Client: Which surface of the target, a bacterial TIGR00725 family protein, does this 74-residue minibinder cover?

Target: MTHQIPDIGRRSGIIGIVGGSTADERTLALAEEMGAGVAAMGCILVTGGGGGVMRAASKGAFLAGGLVVGILPNEKNRPLQGYPNEYVHIPIFTGMSDARNAVIVRTSDVIVALKGSFGAISEVALALKAGTPVISLASPAYDAIGSGSGYISVDTVQEALAVAENILARP

Starting binder: SRFLFSDDMSPELQKRVVVVLLVIAKYRAQRADSDDDGDDDAEARARRIEELFRDAERRVAEMTPEEAVAYALQ

Co-folded model of the target and the binder:
């Protein structure tokens, strides 16, 4: 029996995935699986457009037939090594450096956060302050700053997708 | 510019991309005019970007997707 995405709960959604620009194999596998899940939901994937978690999530979504947007730190005429990664369909060259993290957070309906550095922690903190829901995927370090109904910690991609779908179904 | 709006993107998502582009353009313009670029902290930048999003969303909400794209390309 095949599962179908309910029409009433389906809308044009944007899911941001944040995490380290380098990562261990487990985190990269989770990122790729999560990206594929975003695509299967019919949602657009947004990342910072670089390596590590960003590239793995982009790969998962790309291979699953989804649309991948990268919100890049550099200007188009000032290339930055590794930006965009090869799985980004729509590169948006912001020229905003780290300030672009606020754009990623604000444009996303949901942020899924995987293991990362201080940059990823900053994005989680920005999301919580802005009222953007955060799903921590297998990343308990974020529990230190996560609180309230806008923060949900899960261990699996399946759990993360279920939570994201529930959030996107809200009016 | 037209390559940013693929056929896979619903009209609603196209307007959301326009909002992002407007925010980026406005943010960069404001930074170019500011004498105090070095004084802003990360929280101040985040607040400024949030305000830009709210303004852009309000402006674009009145438009069809076609009008929003045309507005962004002015």
């Amino acid at each position: 029996m095949t599962h179908q995405i309910p029409d009433i709960g389906r809308r044009s959604g944007i899911i941001g995935i944040v995490g380290g620009s380098t990562a261990d194999e487990r985190t990269l596998a989770l990122a790729e699986e999560m990206g594929a899940g975003v695509a299967a939901m019919g949602c657009i994937l947004v990342t910072g457009g670089g390596g590590g978690v960003m590239r793995a999530a982009s790969k998962g979504a790309f291979l699953a037939g989804g649309l991948v947007v990268g919100i890049l730190p550099n200007e188009k005429n000032r290339p930055l090594q590794g930006y965009p990664n090869e799985y980004v369909h729509i590169p948006i060259f912001t020229g905003m450096s780290d300030a672009r993290n606020a754009v990623i957070v604000r444009t996303s309906d949901v942020i899924v956060a995987l293991k990362g550095s201080f940059g990823a922690i900053s994005e989680v903190a920005l999301a919580l302050k802005a009222g953007t829901p955060v799903i921590s995927l297998a990343s308990p370090a974020y529990d230190a700053i996560g609180s309230g109904s806008g923060y949900i910690s899960v261990d699996t991609v399946q759990e993360a997708l279920a939570v994201a779908e529930n959030i996107l179904a809200r009016p | 510019s037209r390559f940013l709006f693929s056929d896979d993107m619903s009209p609603e998502l196209q307007k959301r991309v326009v909002v992002v582009l407007l925010v980026i353009a406005k943010y960069r313009a404001q930074r170019a005019d500011s004498d105090d670029d070095g004084d802003d902290d990360a929280e101040a930048r985040a607040r400024r970007i949030e305000e830009l999003f709210r303004d852009a969303e309000r402006r674009v909400a009145e438009m069809t997707p076609e009008e929003a794209v045309a507005y962004a390309l002015q």

Consultant: It covers a largely nonpolar patch formed by the target's strand residues I14, I44 and I90, loop residues T94 and M96, and a helix bearing A99, A102 and V103. The target's E75, R106 and D109 supply charges, and the binder's second and third helices make most of the contacts. All structures and outcomes here are computed, with no experimental confirmation.

Client: Does the binder mutation A42T damage the interface?

Consultant: No, binding is predicted to hold. A42, in the third helix, has no lasting contact, and threonine only grazes the target's S122. The starting design remains the incumbent, our best so far.

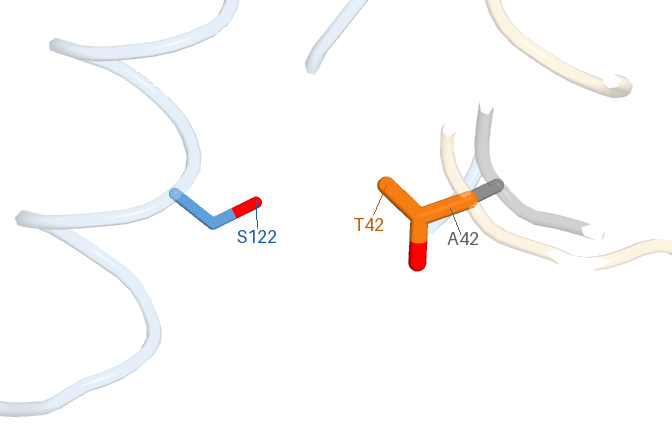
A42T near the target's S122, with the old side chain gray, the new one orange and target residues blue. In every panel, a dashed line is a polar contact in that particular model; a bond that most other predictions lack is treated as absent in the text.

Client: Would you expect L13M/F53Y/R54F to destabilise the complex?

Consultant: Yes, the complex is likely destabilised, and the mutant is set aside. In the incumbent, L13 rests on the target's I14 and I44, F53 lies against its V103 and R106, and R54 brushes R106. The mutant cannot be placed reliably, so its contacts cannot reveal which mutation is responsible.

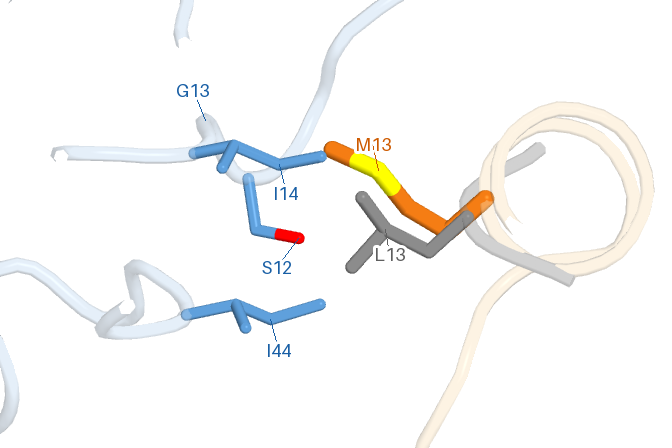
L13M beside the target's S12, G13, I14 and I44.

Client: How would M9R/L13E/R28Q fare against the incumbent?

Consultant: Likely worse, so it is dropped. M9 has no regular partner, but L13E puts a charge by the target's nonpolar I14 and I44, and R28Q removes the charge that pairs with its E75. Either could hurt, though the mutant's placement is too uncertain to tell.

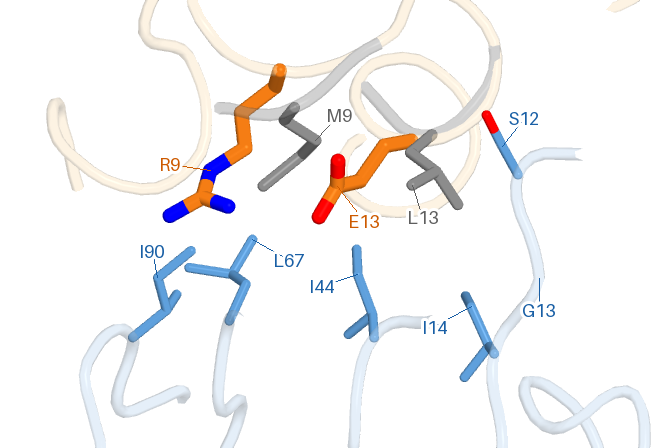
L13E and M9R overlaid on the earlier design's pose, near the target's I14, I44, L67 and I90.

Client: Would you expect E50Y to help the binder engage the target?

Consultant: Yes, it is predicted to help, and this mutant becomes the incumbent. E50, in the third helix, forms a salt bridge with the target's R106. Tyrosine gives that up but still lies against R106 and also reaches the target's A102 and A130. The broader packing seems to outweigh the charge pair, perhaps because the binder's E57 still bridges to R106.

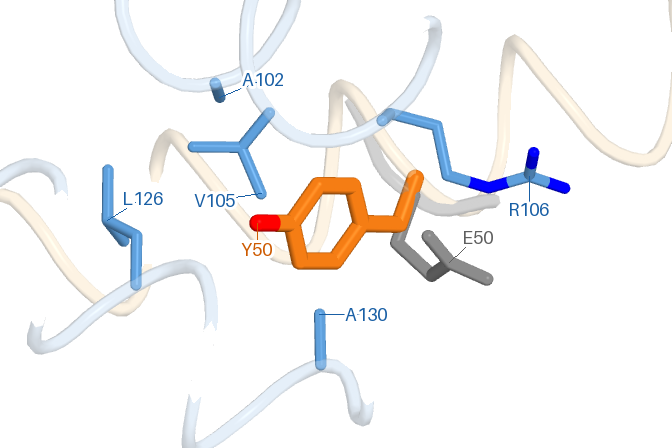
E50Y among the target's A102, V105, R106, L126 and A130.

Client: Is L13T/A25N/Y50E an upgrade or a downgrade?

Consultant: A predicted downgrade, so Y50 stays. The mutant undoes the tyrosine's gain and puts a smaller, more polar residue by the target's I14 and I44, while A25 has no stable contact to lose. With no trustworthy bound arrangement, these explanations remain inferences.

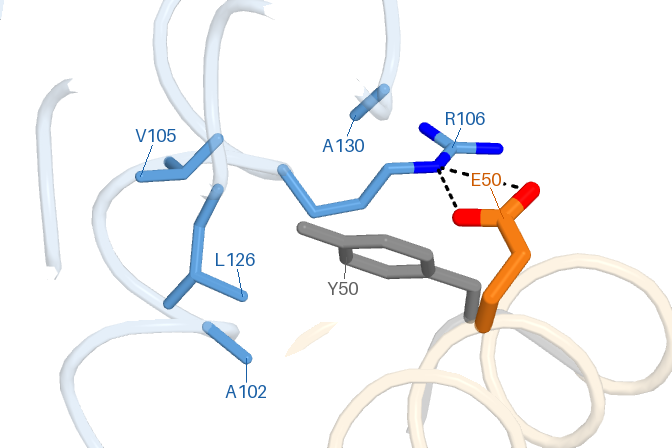
Y50E with the target's A102, R106, L126 and A130.

Client: Does I24T/Y27I/E57W damage the interface?

Consultant: Yes, predicted binding suffers badly, and the incumbent stands. The binder's I24 covers the target's T94 and M96, Y27 leans on M96, and E57 pairs with R106. Changing all three plausibly weakens both helices' hold, but the mutant's position is unresolved and no single mutation can be blamed.

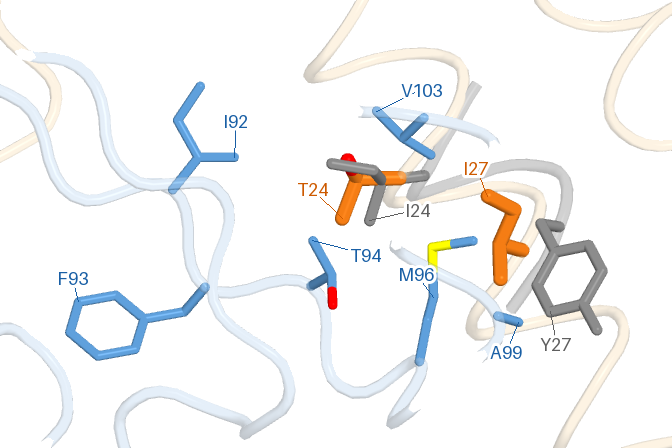
I24T and Y27I overlaid on the earlier design's pose, near the target's T94, M96, A99 and V103.

Client: Would you expect E12R/R54M/E57D to destabilise the complex?

Consultant: Yes, severely in the prediction, so none is kept. E12 has no consistent partner and R54 only skims the target's R106. Aspartate at 57 may be too short to preserve the salt bridge to R106, but without a dependable model of the complex, that is a guess.

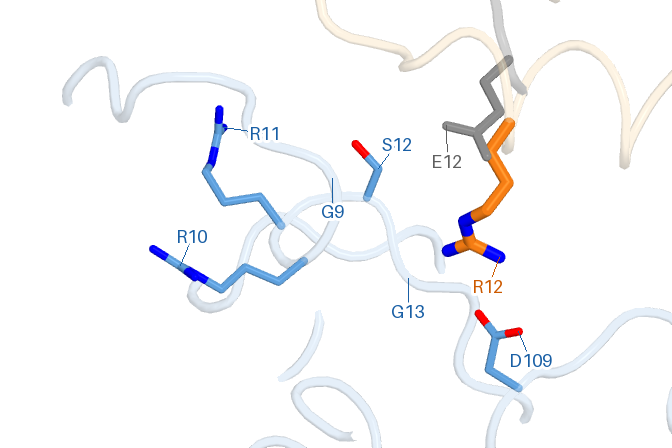
E12R near the target's R10, R11, S12 and D109.

Client: How would V17L/I24V/A42T fare against the incumbent?

Consultant: Likely far better, and it takes over. L17 lightly touches the target's I44, where valine has no steady contact. V24 keeps the target's T94 but lets go of M96, and T42 has no regular partner. Elsewhere, the binder's L21 settles on the target's I92, and its R45 hydrogen-bonds to the backbone of M96. This suggests a better-seated binder, though no one mutation can take the credit.

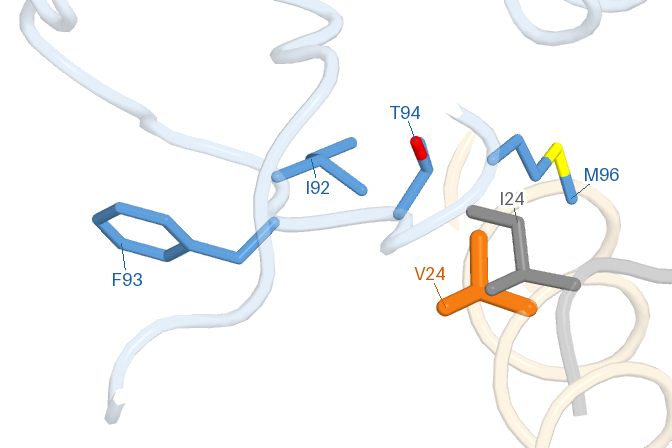
I24V beside the target's I92, F93, T94 and M96.

Client: Would you expect Y50L to help engagement?

Consultant: No, it should hinder it, so tyrosine is retained. Leucine keeps contact with the target's R106 but loses A102, and a new contact between the binder's V20 and the target's V103 does not compensate. Since tyrosine outperforms both glutamate and leucine, its long, flat ring probably matters more than nonpolar character alone.

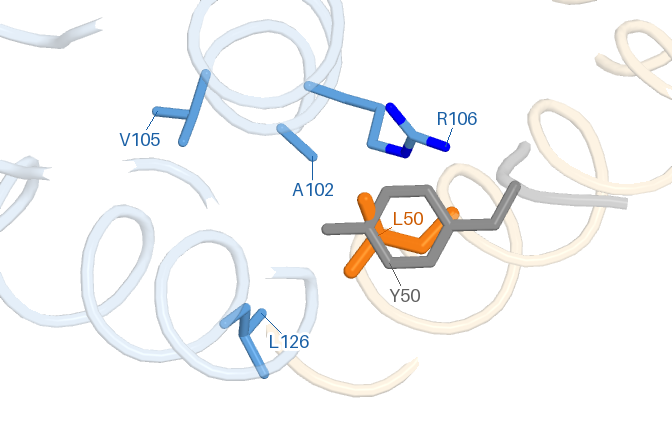
Y50L facing the target's A102, V105, R106 and L126.

Client: Is V24A/R28S/R45V an upgrade or a downgrade?

Consultant: Neither; it is predicted to be a sideways move and is not adopted. A24 still meets the target's T94, while S28 loses arginine's glancing contacts around the target's E75 and T94. V45 keeps the target's A99 but loses the hydrogen bond to M96, and the binder's L17 gains the target's V69. Neither arginine looks essential in this combination.

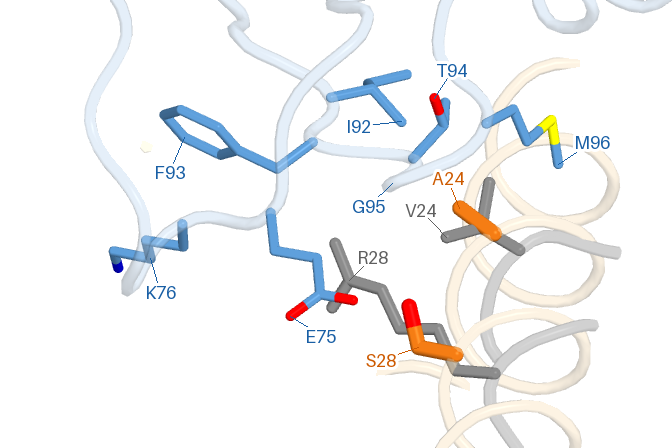
V24A and R28S near the target's E75, F93, T94 and M96.

Client: Does I49N damage the interface?

Consultant: Yes, binding likely suffers greatly, and I49 stays. This third-helix isoleucine nestles among the target's M96, A99 and A102. Asparagine is similar in size but polar, and would probably be buried without good hydrogen-bond partners. The mutant no longer docks convincingly.

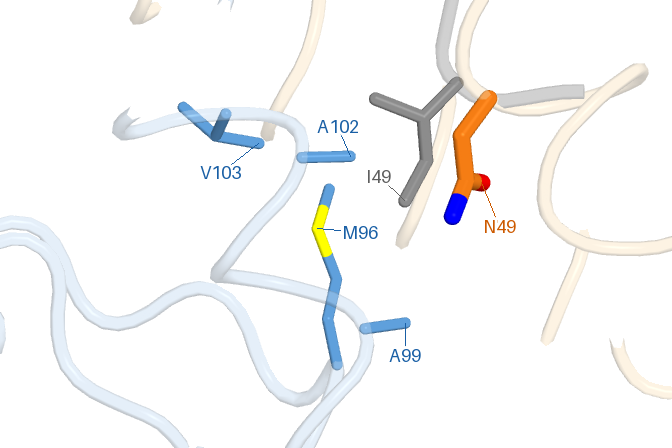
I49N overlaid on the earlier design's pose, among the target's M96, A99, A102 and V103.

Client: Would you expect R16K to destabilise the complex?

Consultant: Yes, the predicted loss is large, so arginine remains. From the second helix, R16 lies on the target's I14, hydrogen-bonds to the backbone of T107 and forms a salt bridge with D109. Lysine leaves the binder's placement uncertain despite keeping the charge, presumably because its amine cannot bridge these partners as arginine's broad guanidinium group does.

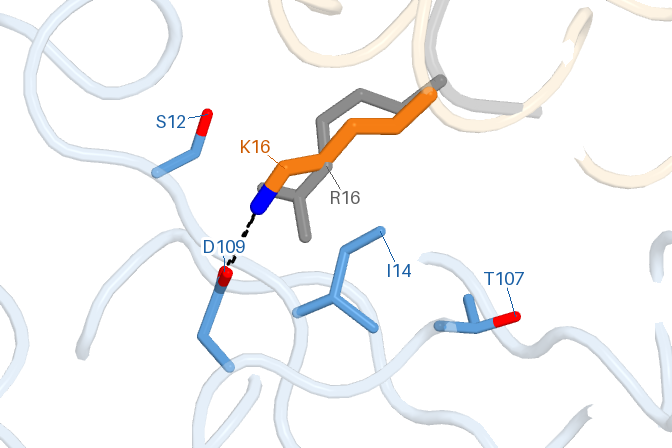
R16K beside the target's S12, I14, T107 and D109.

Client: How would D8L/S10R/R54D fare against the incumbent?

Consultant: Likely better, and it becomes the incumbent. D8 and S10 have no lasting contacts, whereas L8 grazes the target's L67 and R10, in the binder's loop, hydrogen-bonds to the target's S12. D54 replaces a like charge beside the target's R106 with a salt bridge. Each is plausibly useful, but their shares cannot be separated.

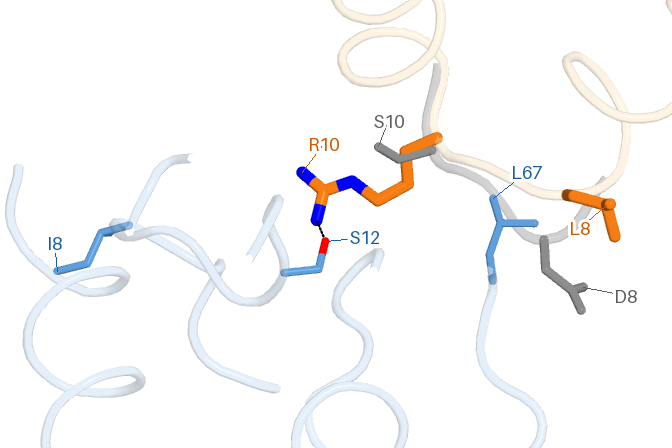
S10R and D8L near the target's I8, S12 and L67.

Client: Would you expect L8V/V24I/R31K to help engagement?

Consultant: No, predicted engagement is about the same, so the incumbent stays. V8 loses the faint contact with the target's L67, I24 meets its T94 as valine does, and position 31 has no steady partner either way. The binder's L21 also slips off the target's I92. Restoring isoleucine with no net cost hints that I24V alone does not explain the earlier large gain.

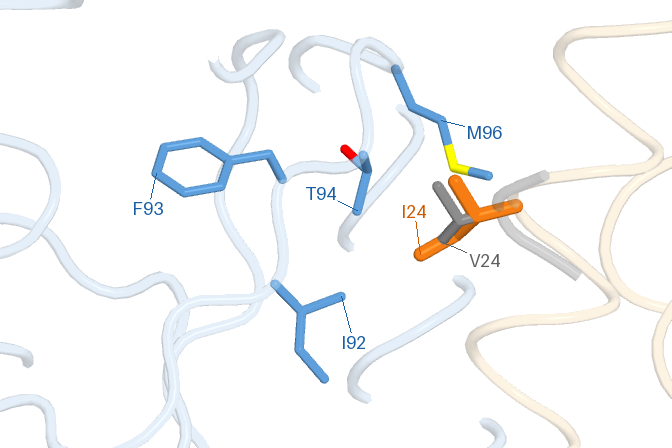
V24I against the target's I92, F93, T94 and M96.

Client: Is V24A/E43D/F53H an upgrade or a downgrade?

Consultant: A likely downgrade, and it is discarded. A24 keeps the target's T94, but the shorter D43 loses a salt bridge to the target's K129, and the more polar H53 holds R106 while losing V103. The binder's R45 also loses its hydrogen bond. New contacts from its L13, L17 and R28 to the target's G13, V69 and T94, respectively, do not make up the difference. V24A is tolerated in an earlier mutant, so suspicion falls on the other two.

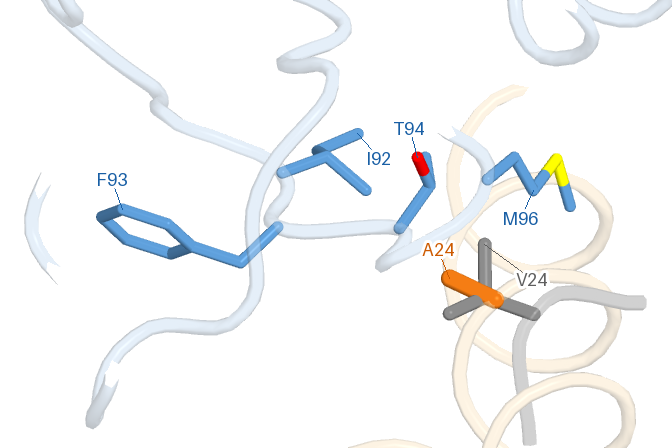
V24A near the target's I92, F93, T94 and M96.

Client: Does R10H/Y27W/R45K damage the interface?

Consultant: No, binding likely holds, but with no gain the incumbent stays. H10 trades the hydrogen bond to the target's S12 for contact with its G9, and W27 covers the target's M96 as tyrosine does. K45 keeps the target's A99 without bonding to the M96 backbone. Both hydrogen bonds appear dispensable here.

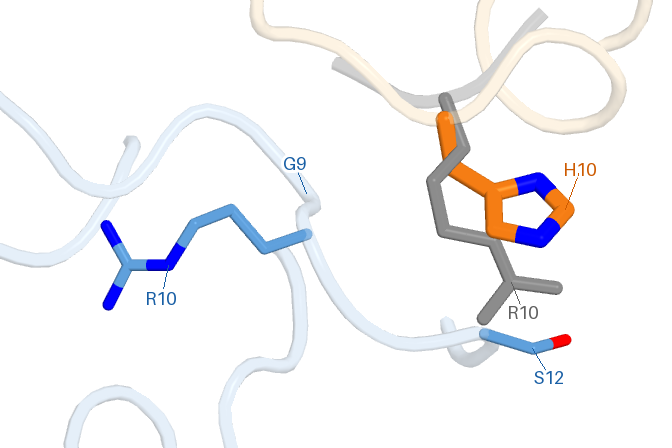
R10H beside the target's G9, R10 and S12.

Client: Which design comes out best?

Consultant: The one carrying D8L/S10R/V17L/I24V/A42T/E50Y/R54D. It is predicted to bind far better than the start, with a confidently modelled interface.

Its sequence: SRFLFSDLMRPELQKRLVVVLLVVAKYRAQRADSDDDGDDDTEARARRIYELFDDAERRVAEMTPEEAVAYALQ

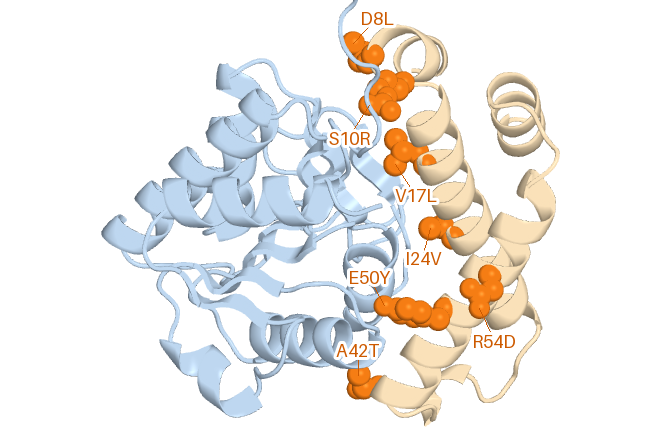
The whole final complex, with the target pale blue, the binder pale orange and side chains that differ from the start as orange spheres.

Client: What does this target want from a binder?

Consultant: The predictions most clearly favor three binder residues: arginine at 16 for the target's T107 and D109, nonpolar isoleucine at 49 for its M96, A99 and A102, and tyrosine at 50 for its A102, R106, L126 and A130.

On less direct evidence, they favor leucine at 13 against the target's I14 and I44, phenylalanine at 53 over its V103, acidic residues at 54 and 57 around its R106, and glutamate at 43 for its K129. The binder's M9, V20 and L21 extend the nonpolar cover across the target's strands. Binder positions 10, 24, 27, 28 and 45 accept some substitutions.

The predictions argue against lysine at 16, asparagine at 49, and leucine or glutamate at 50. More tentatively, they discourage adding polarity at 13 or 53 and shortening the glutamates at 43 and 57.